# Designing a nanobody against high molecular weight rubredoxin

The target is high molecular weight rubredoxin from unclassified Bacillota, possibly a single domain of it: MDSTVLWKLSYGLYSIGVMDGDIPQGCIVNTVFQITAEDMLAVSIHKENYTHLLLEKTGRFSISILTEKTPVRVIGRLGFQSGAQVHKFEGLDYELYDGLPLLKANCAGHLICTITGSADIETHTVFFARVTQALMDEPLPVLTYDYYYNVMRGKAPKKAPTYRGV

The starting binder is a nanobody, numbered sequentially along its chain: EVQLVESGGGLVQAGGSLRLSCAASGRISSRAVYGWFRQAPGKERTFVARIWADDGTTYYADSVKGRFTISRDNAKNTVYLQMNSLKPEDTAIYYCAATGRSKYKASSDYWGQGTQVTVSS

Backbone model:
């Protein structure tokens, strides 16, 4: 009962892009927020997510900011769980920029991030990252997790911090 | 199948050093990722250090940065954890783990049986 109050927290929806050697990989996250006015972000990633392993190794990633026009199939393909057994970007439109995949799916913009630190919190790591480049894309209304869940009928997996159980 | 066997644990005074070894046997991917984890009494298992077999990249938990060093000897198929400046808070069972990487297939995690490290004050 009381835990459903957590569902009142507001989140966007974002695509993380990272490289596994020459193979673009990534996942969908909703737990991104700006920490300081100096372009510092926090991103929460489950320790068992394959993207987590790649963030540790490379220390660099992209964020593509999703919109209400981003196709649901693209969100489903990337998924909240990184799948090392598939090319997550295979069959998706993307651009390599500064060695990182930027999703081309009606995104509002893109961020290039460098990890500066992290904190281990139970099942997740919070990565702290500096935004080194910010790119505008489509002038479309950004996608919120509330819109994704209630309007698009999307769901988060069990490993996401925003998992609602039902 | 990969089997991992840890050794080198023991009792050491605070400020001391230990080197843990993890001998890996079986078919091991050249893209394997090896790690050390630890579990203190009554606590959950936590990450300590990781090394990527393909290029030797390393990554450390903040609590051990500057004190611990993970390394790998390809010829012996062995992963090491050099632990310096040990503190009582480092007391735990230390586990070696391996995760293979594949372009098209996730591999299973493999775990050793663990080795006890006890740091006395």
């Amino acid at each position: 009962m009381d835990s459903t109050v957590l569902w009142k927290l507001s989140y966007g929806l974002y695509s993380i892009g990272v490289m596994d050697g020459d193979i673009p990989q990534g996942c969908i996250v909703n737990t991104v927020f700006q920490i300081t006015a100096e372009d510092m972000l926090a991103v929460s990633i489950h320790k068992e997510n394959y993207t987590h392993l790649l963030l540790e190794k490379t220390g660099r990633f992209s964020i593509s900011i999703l919109t209400e026009k981003t196709p649901v199939r693209v969100i489903g393909r990337l998924g909240f769980q990184s799948g090392a057994q598939v090319h997550k970007f295979e069959g998706l439109d993307y651009e390599l920029y500064d060695g990182l995949p930027l999703l081309k799916a009606n995104c509002a913009g893109h961020l290039i991030c460098t990890i500066t630190g992290s904190a281990d919190i139970e099942t997740h790591t919070v990565f702290f990252a500096r935004v080194t480049q910010a790119l505008m894309d489509e002038p479309l209304p950004v996608l919120t997790y509330d819109y994704y869940y209630n309007v698009m009928r999307g769901k988060a997996p069990k490993k996401a911090p925003t998992y609602r159980g039902v | 199948e990969v089997q991992l066997v840890e050794s080198g644990g023991g009792l050491v005074q605070a400020g001391g050093s230990l080197r843990l070894s993890c001998a890996a046997s079986g078919r091991i991917s050249s893209r394997a990722v090896y790690g050390w984890f630890r579990q203190a009494p009554g606590k959950e298992r936590t990450f300590v250090a990781r090394i990527w077999a393909d290029d030797g990249t390393t990554y450390y938990a903040d609590s051990v940065k500057g004190r611990f060093t993970i390394s790998r000897d390809n010829a012996k198929n062995t992963v090491y954890l050099q632990m310096n400046s040990l503190k009582p808070e480092d007391t735990a069972i230390y586990y070696c783990a391996a995760t293979g990487r594949s372009k098209y297939k996730a591999s299973s995690d493999y775990w050793g049986q663990g080795t006890q490290v006890t740091v006395s004050s």

All structures and binding outcomes here are computed predictions, with no affinity measurements behind them.

## 1. W52L

With W52L in the binder's CDR2, predicted binding is weaker than for the starting design. The tryptophan lies against L53, E56 and K57 on a target helix, while the leucine variant has no reliable placement. Leucine is hydrophobic too, but probably too small to cover that stretch. The starting design remains the current lead.

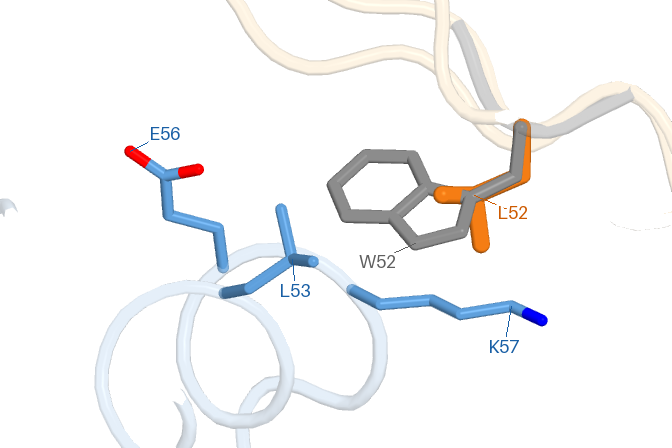
W52L overlaid on the earlier pose, with the old side chain in gray, the new one in orange and target L53, E56 and K57 in blue. Only one of the repeated predictions is pictured each time, with dashes for its possible hydrogen bonds; only those that persist from model to model count as bonds in the text.

## 2. V33L

The CDR1 substitution V33L is predicted to bind worse. Valine makes a nonpolar contact with target L53, and with leucine the binding position becomes uncertain. The longer side chain may crowd a spot that valine already fills, so V33 stays.

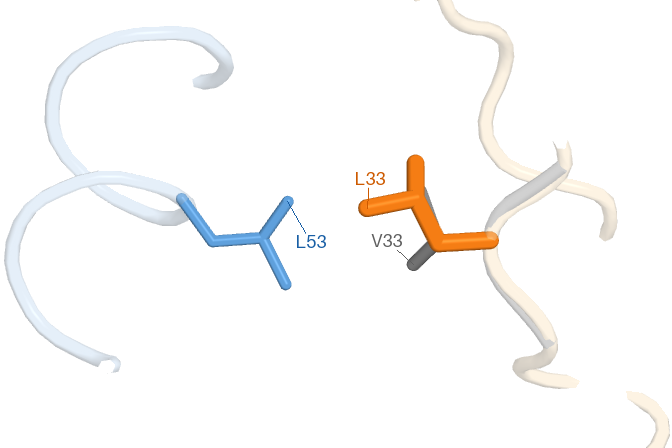
V33L overlaid on the earlier pose, beside target L53.

## 3. R50K

R50K, in CDR2, makes the modelled interaction stronger. Arginine touches target L53 and forms a salt bridge with E56. Lysine keeps the bridge and rests against E56 instead of L53, suggesting that a slimmer positive side chain fits better here. This design becomes the current lead.

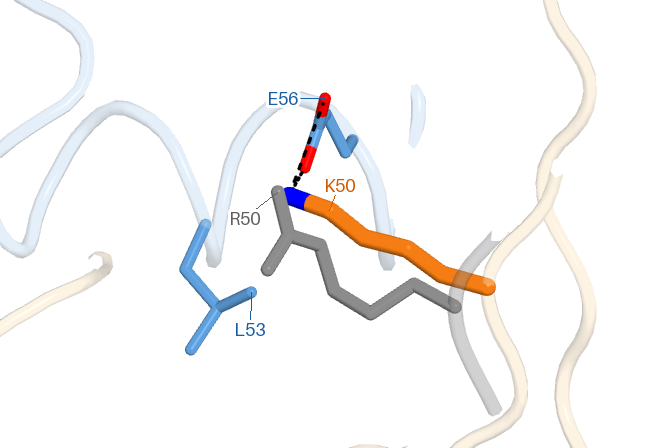
R50K with target L53 and E56.

## 4. A106Q

Predicted binding is weaker with A106Q in CDR3. In the current lead, the alanine sits against target E48, but the glutamine variant cannot be placed with confidence. There may be too little room for a longer side chain, and alanine is kept.

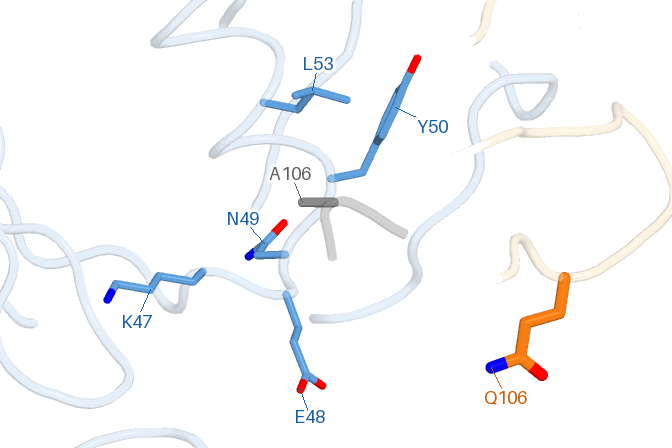
A106Q overlaid on the earlier pose, near target K47, E48, N49, Y50 and L53.

## 5. G100D, R101Y and K103R

Combining G100D, R101Y and K103R in CDR3 gives a design that is predicted to bind better. None of the old residues holds a steady target contact in the current lead, although R101 pairs with target D20 in the starting design. Now Y101 nestles against target Y50, L53 and A84, and R103 forms a salt bridge with D20. D100 makes no lasting contact.

The binder also shifts: A106 leaves target E48, and K50 loses its packing against E56 while keeping the salt bridge. An aromatic ring on a nonpolar patch and a new charge pair are both plausible gains, but their contributions cannot be separated here. All three substitutions carry forward.

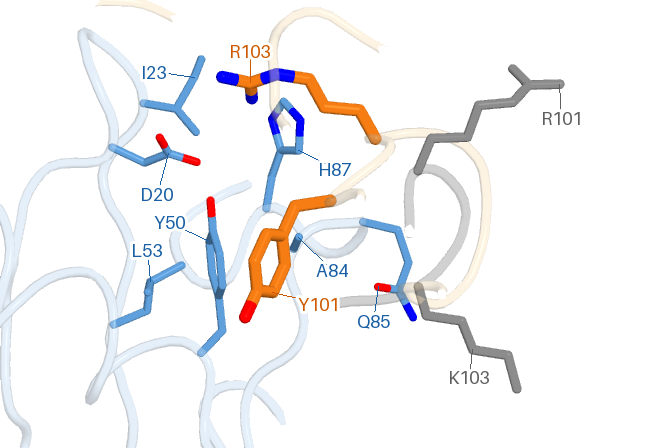
R101Y and K103R, with the old binder overlaid on the new pose, among target D20, I23, Y50, L53, A84, Q85 and H87.

## 6. T57Y

The modelled interaction gets much weaker with T57Y in CDR2. The binder's threonine rests against the target's K57, whereas tyrosine leaves the complex without a dependable pose. The large ring probably does not fit there, so T57 is retained.

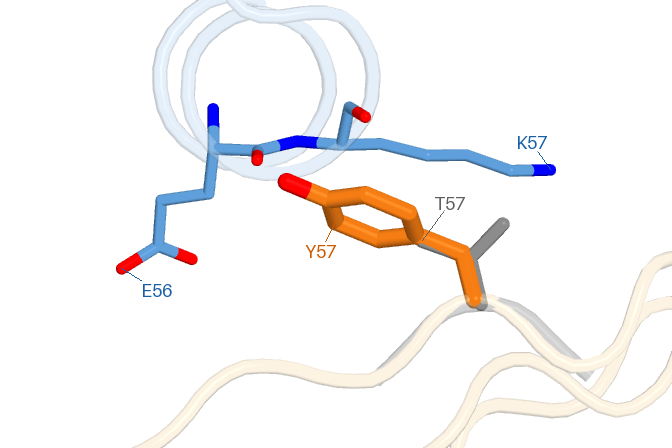
T57Y overlaid on the earlier pose, beside target E56 and K57.

## 7. Y59N

Y59N, also in CDR2, is predicted to bind far worse. The tyrosine lies against target E56 and hydrogen bonds to S118 on a strand. With asparagine, no clear binding mode emerges. It can form hydrogen bonds, but lacks the ring's reach and flat surface, which may explain the loss. The current lead stands.

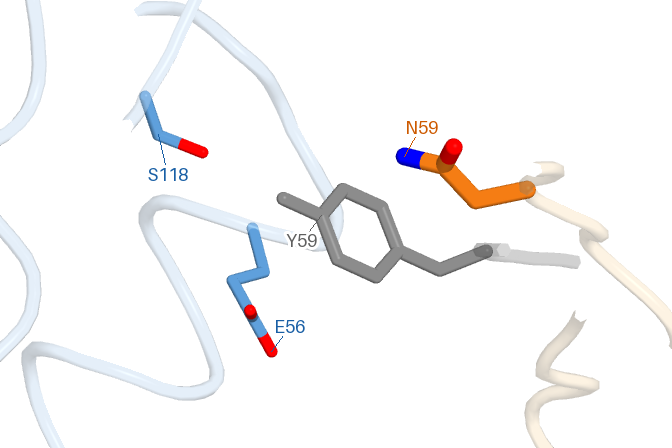
Y59N with target E56 and S118.

## 8. D54W and Y101K

With D54W in CDR2 and Y101K in CDR3, predicted binding is much weaker. The first removes a salt bridge to target K57, and the second puts a charge where a ring meets target Y50, L53 and A84. Either could account for the uncertain pose that results, and neither is kept.

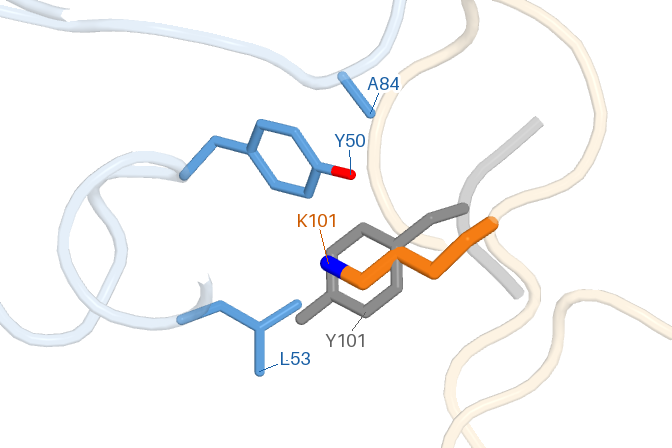
Y101K overlaid on the earlier pose, facing target Y50, L53 and A84.

## 9. K50R and Y101R

K50R and Y101R restore two starting residues, and the modelled interaction gets far weaker. The current lead has K50 paired with target E56 and Y101 on the nonpolar patch, while this variant has no convincing placement. The result agrees with designs 3 and 5, though it cannot divide the loss between the two positions. Both reversions are dropped.

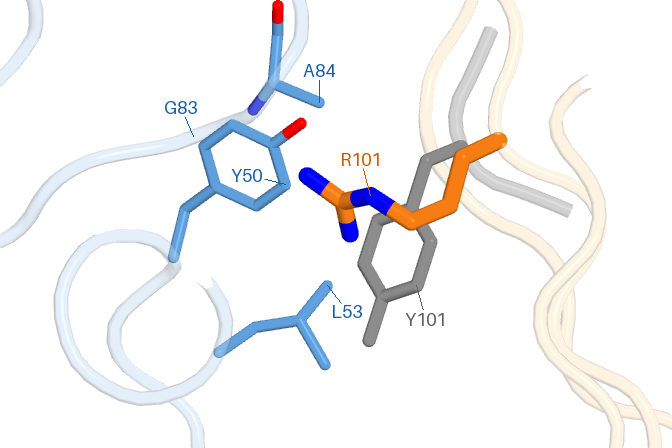
Y101R overlaid on the earlier pose, near target Y50, L53, G83 and A84.

## 10. D54S, Y101L and A106L

A design carrying D54S, Y101L and A106L is predicted to bind much worse. Serine gives up the charge that pairs with target K57, leucine at 101 offers Y50, L53 and A84 less surface, and leucine at 106 enlarges a residue that only grazes Q85. The pose becomes unreliable, with no single cause identifiable, so the current lead is unchanged.

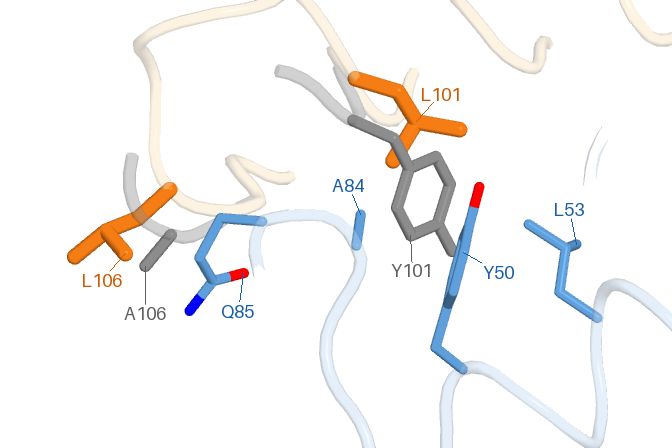
Y101L and A106L overlaid on the earlier pose, with target Y50, L53, A84 and Q85.

## 11. S102N

Predicted binding is stronger with S102N in CDR3. Serine and asparagine both just brush A84 and Q85 on a target loop, so the contacts do not explain the gain. Asparagine might favor a useful CDR3 shape, but that is a guess. This is now the current lead.

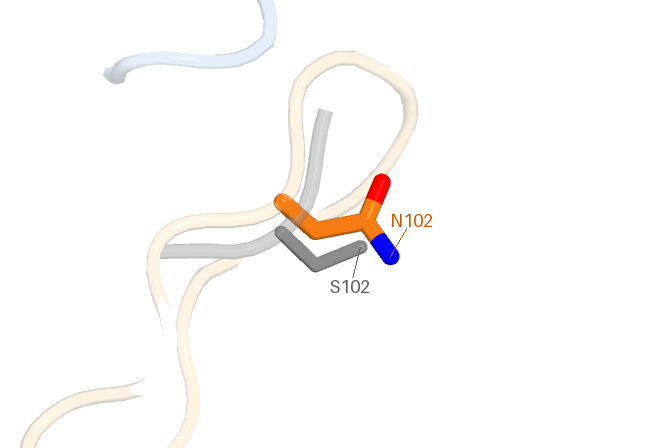
S102N, with no target residue close enough to be drawn.

## 12. Y59G

Y59G makes the modelled interaction much weaker. Glycine removes the side chain that meets target E56 and S118, and the binder no longer settles into a clear position. The added backbone flexibility could also hurt. Tyrosine stays.

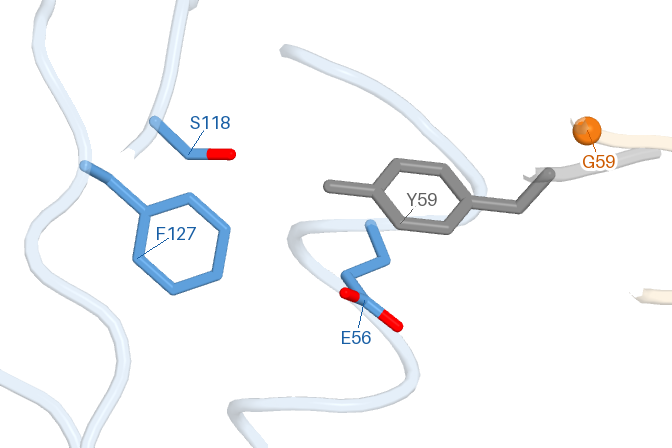
Y59G with target E56, S118 and F127.

## 13. D54S and R103S

Pairing D54S with R103S leaves predicted binding far weaker. In the current lead, D54 bridges to target K57. R103 forms salt bridges with target D20 and D22 and hydrogen bonds to the backbone of D20, while its own backbone bonds to H87. Short, neutral serines cannot replace those charge pairs, a likely reason that no trustworthy pose remains. The pair is discarded.

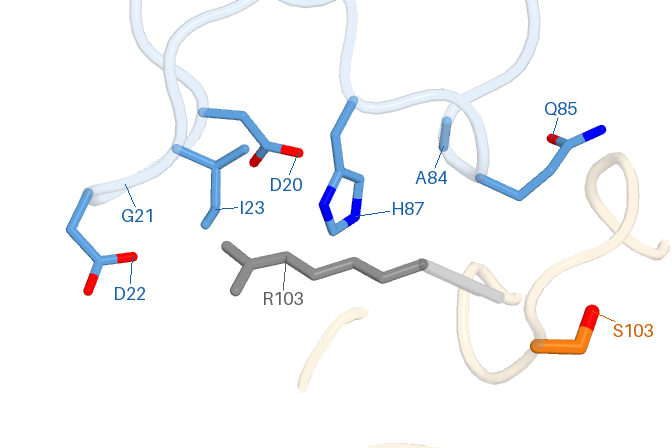
R103S overlaid on the earlier pose, among target D20, G21, D22, I23, A84, Q85 and H87.

## 14. Y59V

With Y59V, the binder is predicted to bind far worse. Tyrosine's contacts with target E56 and S118 give way to an ill-defined pose. After asparagine and glycine, this suggests that a small side chain falls short even when it is hydrophobic. Valine is not kept.

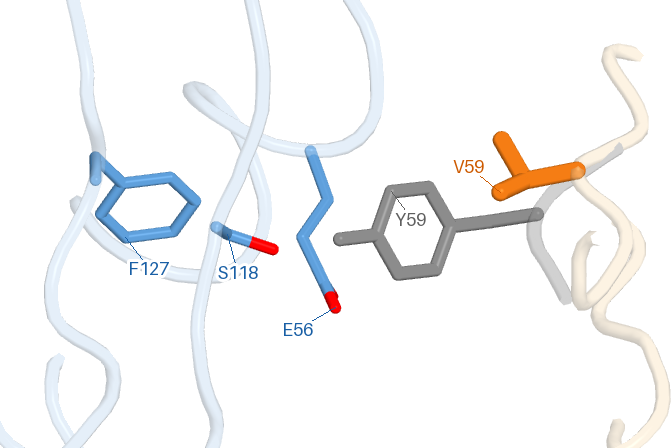
Y59V with target E56, S118 and F127.

## 15. Y59V, K105F and S107N

When Y59V comes with K105F and S107N in CDR3, predicted binding is again much weaker and the placement again uncertain. In the current lead, K105 only skims target Q85 and S107 has no stable contact. Y59V alone is enough for a large loss, so we learn only that the other two do not rescue it. None carries forward.

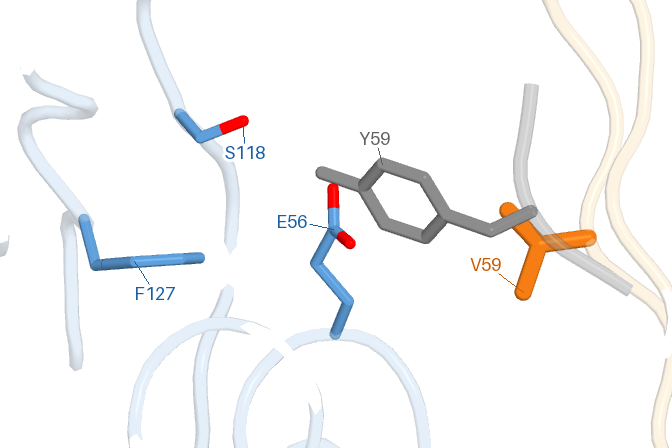
Y59V in this combination, beside target E56, S118 and F127.

## 16. Y59F and Y104H

The modelled interaction gets stronger with Y59F and the CDR3 substitution Y104H. Phenylalanine still lies against target E56 but has no hydroxyl to bond with S118. At 104, histidine makes the same glancing contact with target Q85 as tyrosine.

The contacts do not reveal which substitution supplies the gain. Alongside the other variants at 59, however, the result suggests that the ring matters more than the hydrogen bond. This design becomes the current lead.

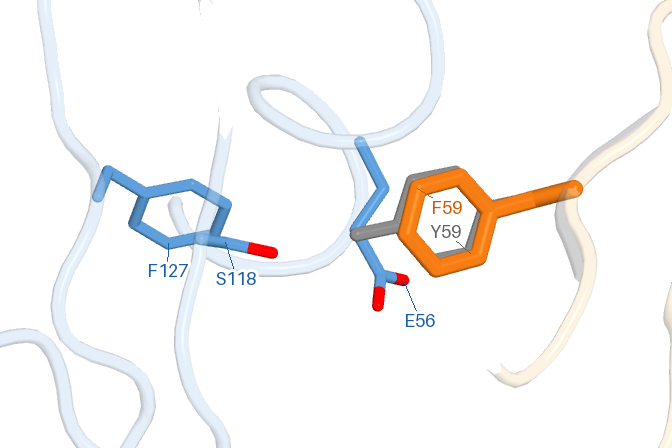
Y59F with target E56, S118 and F127.

## 17. Y101V

Y101V is predicted to bind much worse. Tyrosine covers target Y50 and L53 in the current lead, and with valine the pose is in doubt. This time position 101 changes alone, so the loss belongs to it. The patch seems to need a broad ring, consistent with the combinations carrying lysine, arginine or leucine. Y101 stays.

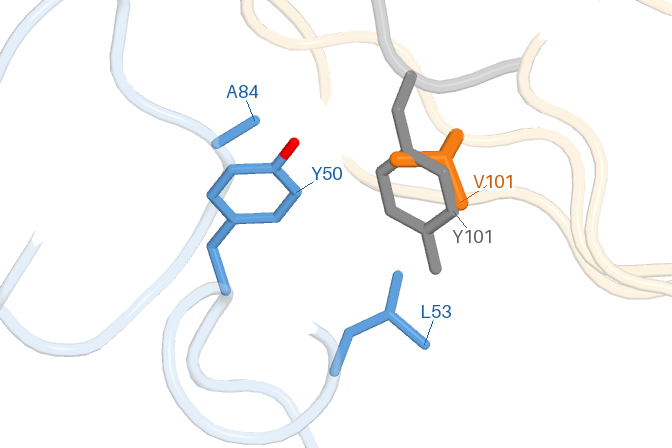
Y101V with target Y50, L53 and A84.

## 18. R103G

With R103G, predicted binding is far weaker. Arginine forms a salt bridge with target D20, hydrogen bonds to its backbone and lies against I23. Glycine loses all of this and only brushes A84 and Q85. The backbone hydrogen bond between binder N102 and target Q85 also disappears, suggesting that R103 helps hold CDR3 in place. Arginine is retained.

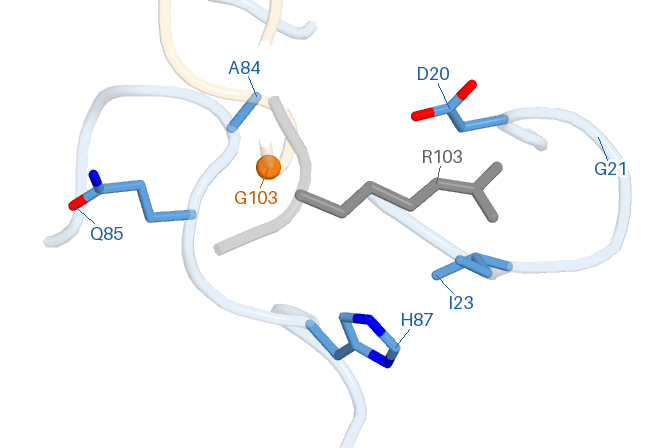
R103G among target D20, G21, I23, A84, Q85 and H87.

## What this target wants from a binder

Design 16 is the best overall, carrying R50K, Y59F, G100D, R101Y, S102N, K103R and Y104H. It is predicted to bind far better than the starting nanobody, with moderate confidence in the modelled interface.

Its sequence is: EVQLVESGGGLVQAGGSLRLSCAASGRISSRAVYGWFRQAPGKERTFVAKIWADDGTTFYADSVKGRFTISRDNAKNTVYLQMNSLKPEDTAIYYCAATDYNRHKASSDYWGQGTQVTVSS

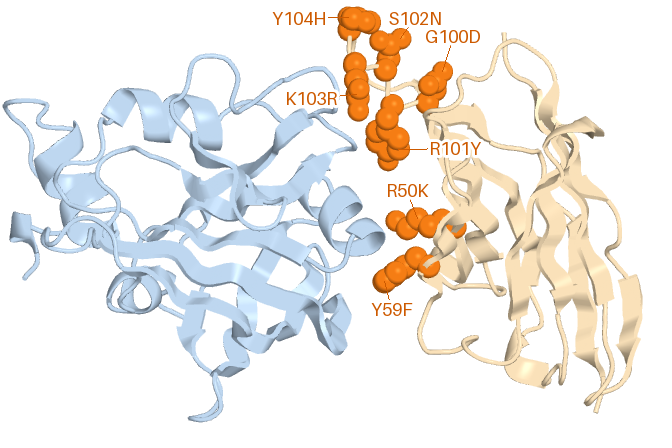
The final complex, with the target in pale blue, the binder in pale orange and side chains that differ from the start as orange spheres.

The predictions favor aromatic rings along the target helix bearing Y50, L53, E56 and K57. Binder W52 spans L53, E56 and K57, F59 lies against E56, and Y101 covers Y50 and L53. The hydrogen bond from position 59 to target S118 appears dispensable.

Complementary charges accompany those rings. Binder K50 pairs with target E56, where lysine is favored over arginine. D54 and D55 pair with target K57, although neither is tested alone. R31 and R103 both engage target D20, with R31 also hydrogen bonding to Y50 and R103 reaching I23. Next to R103, binder N102 makes a backbone hydrogen bond to target Q85.

The predictions argue against smaller, nonaromatic residues at binder positions 52, 59 and 101, against removing the arginine at 103, and against the bulkier replacements tried for V33, T57 and A106.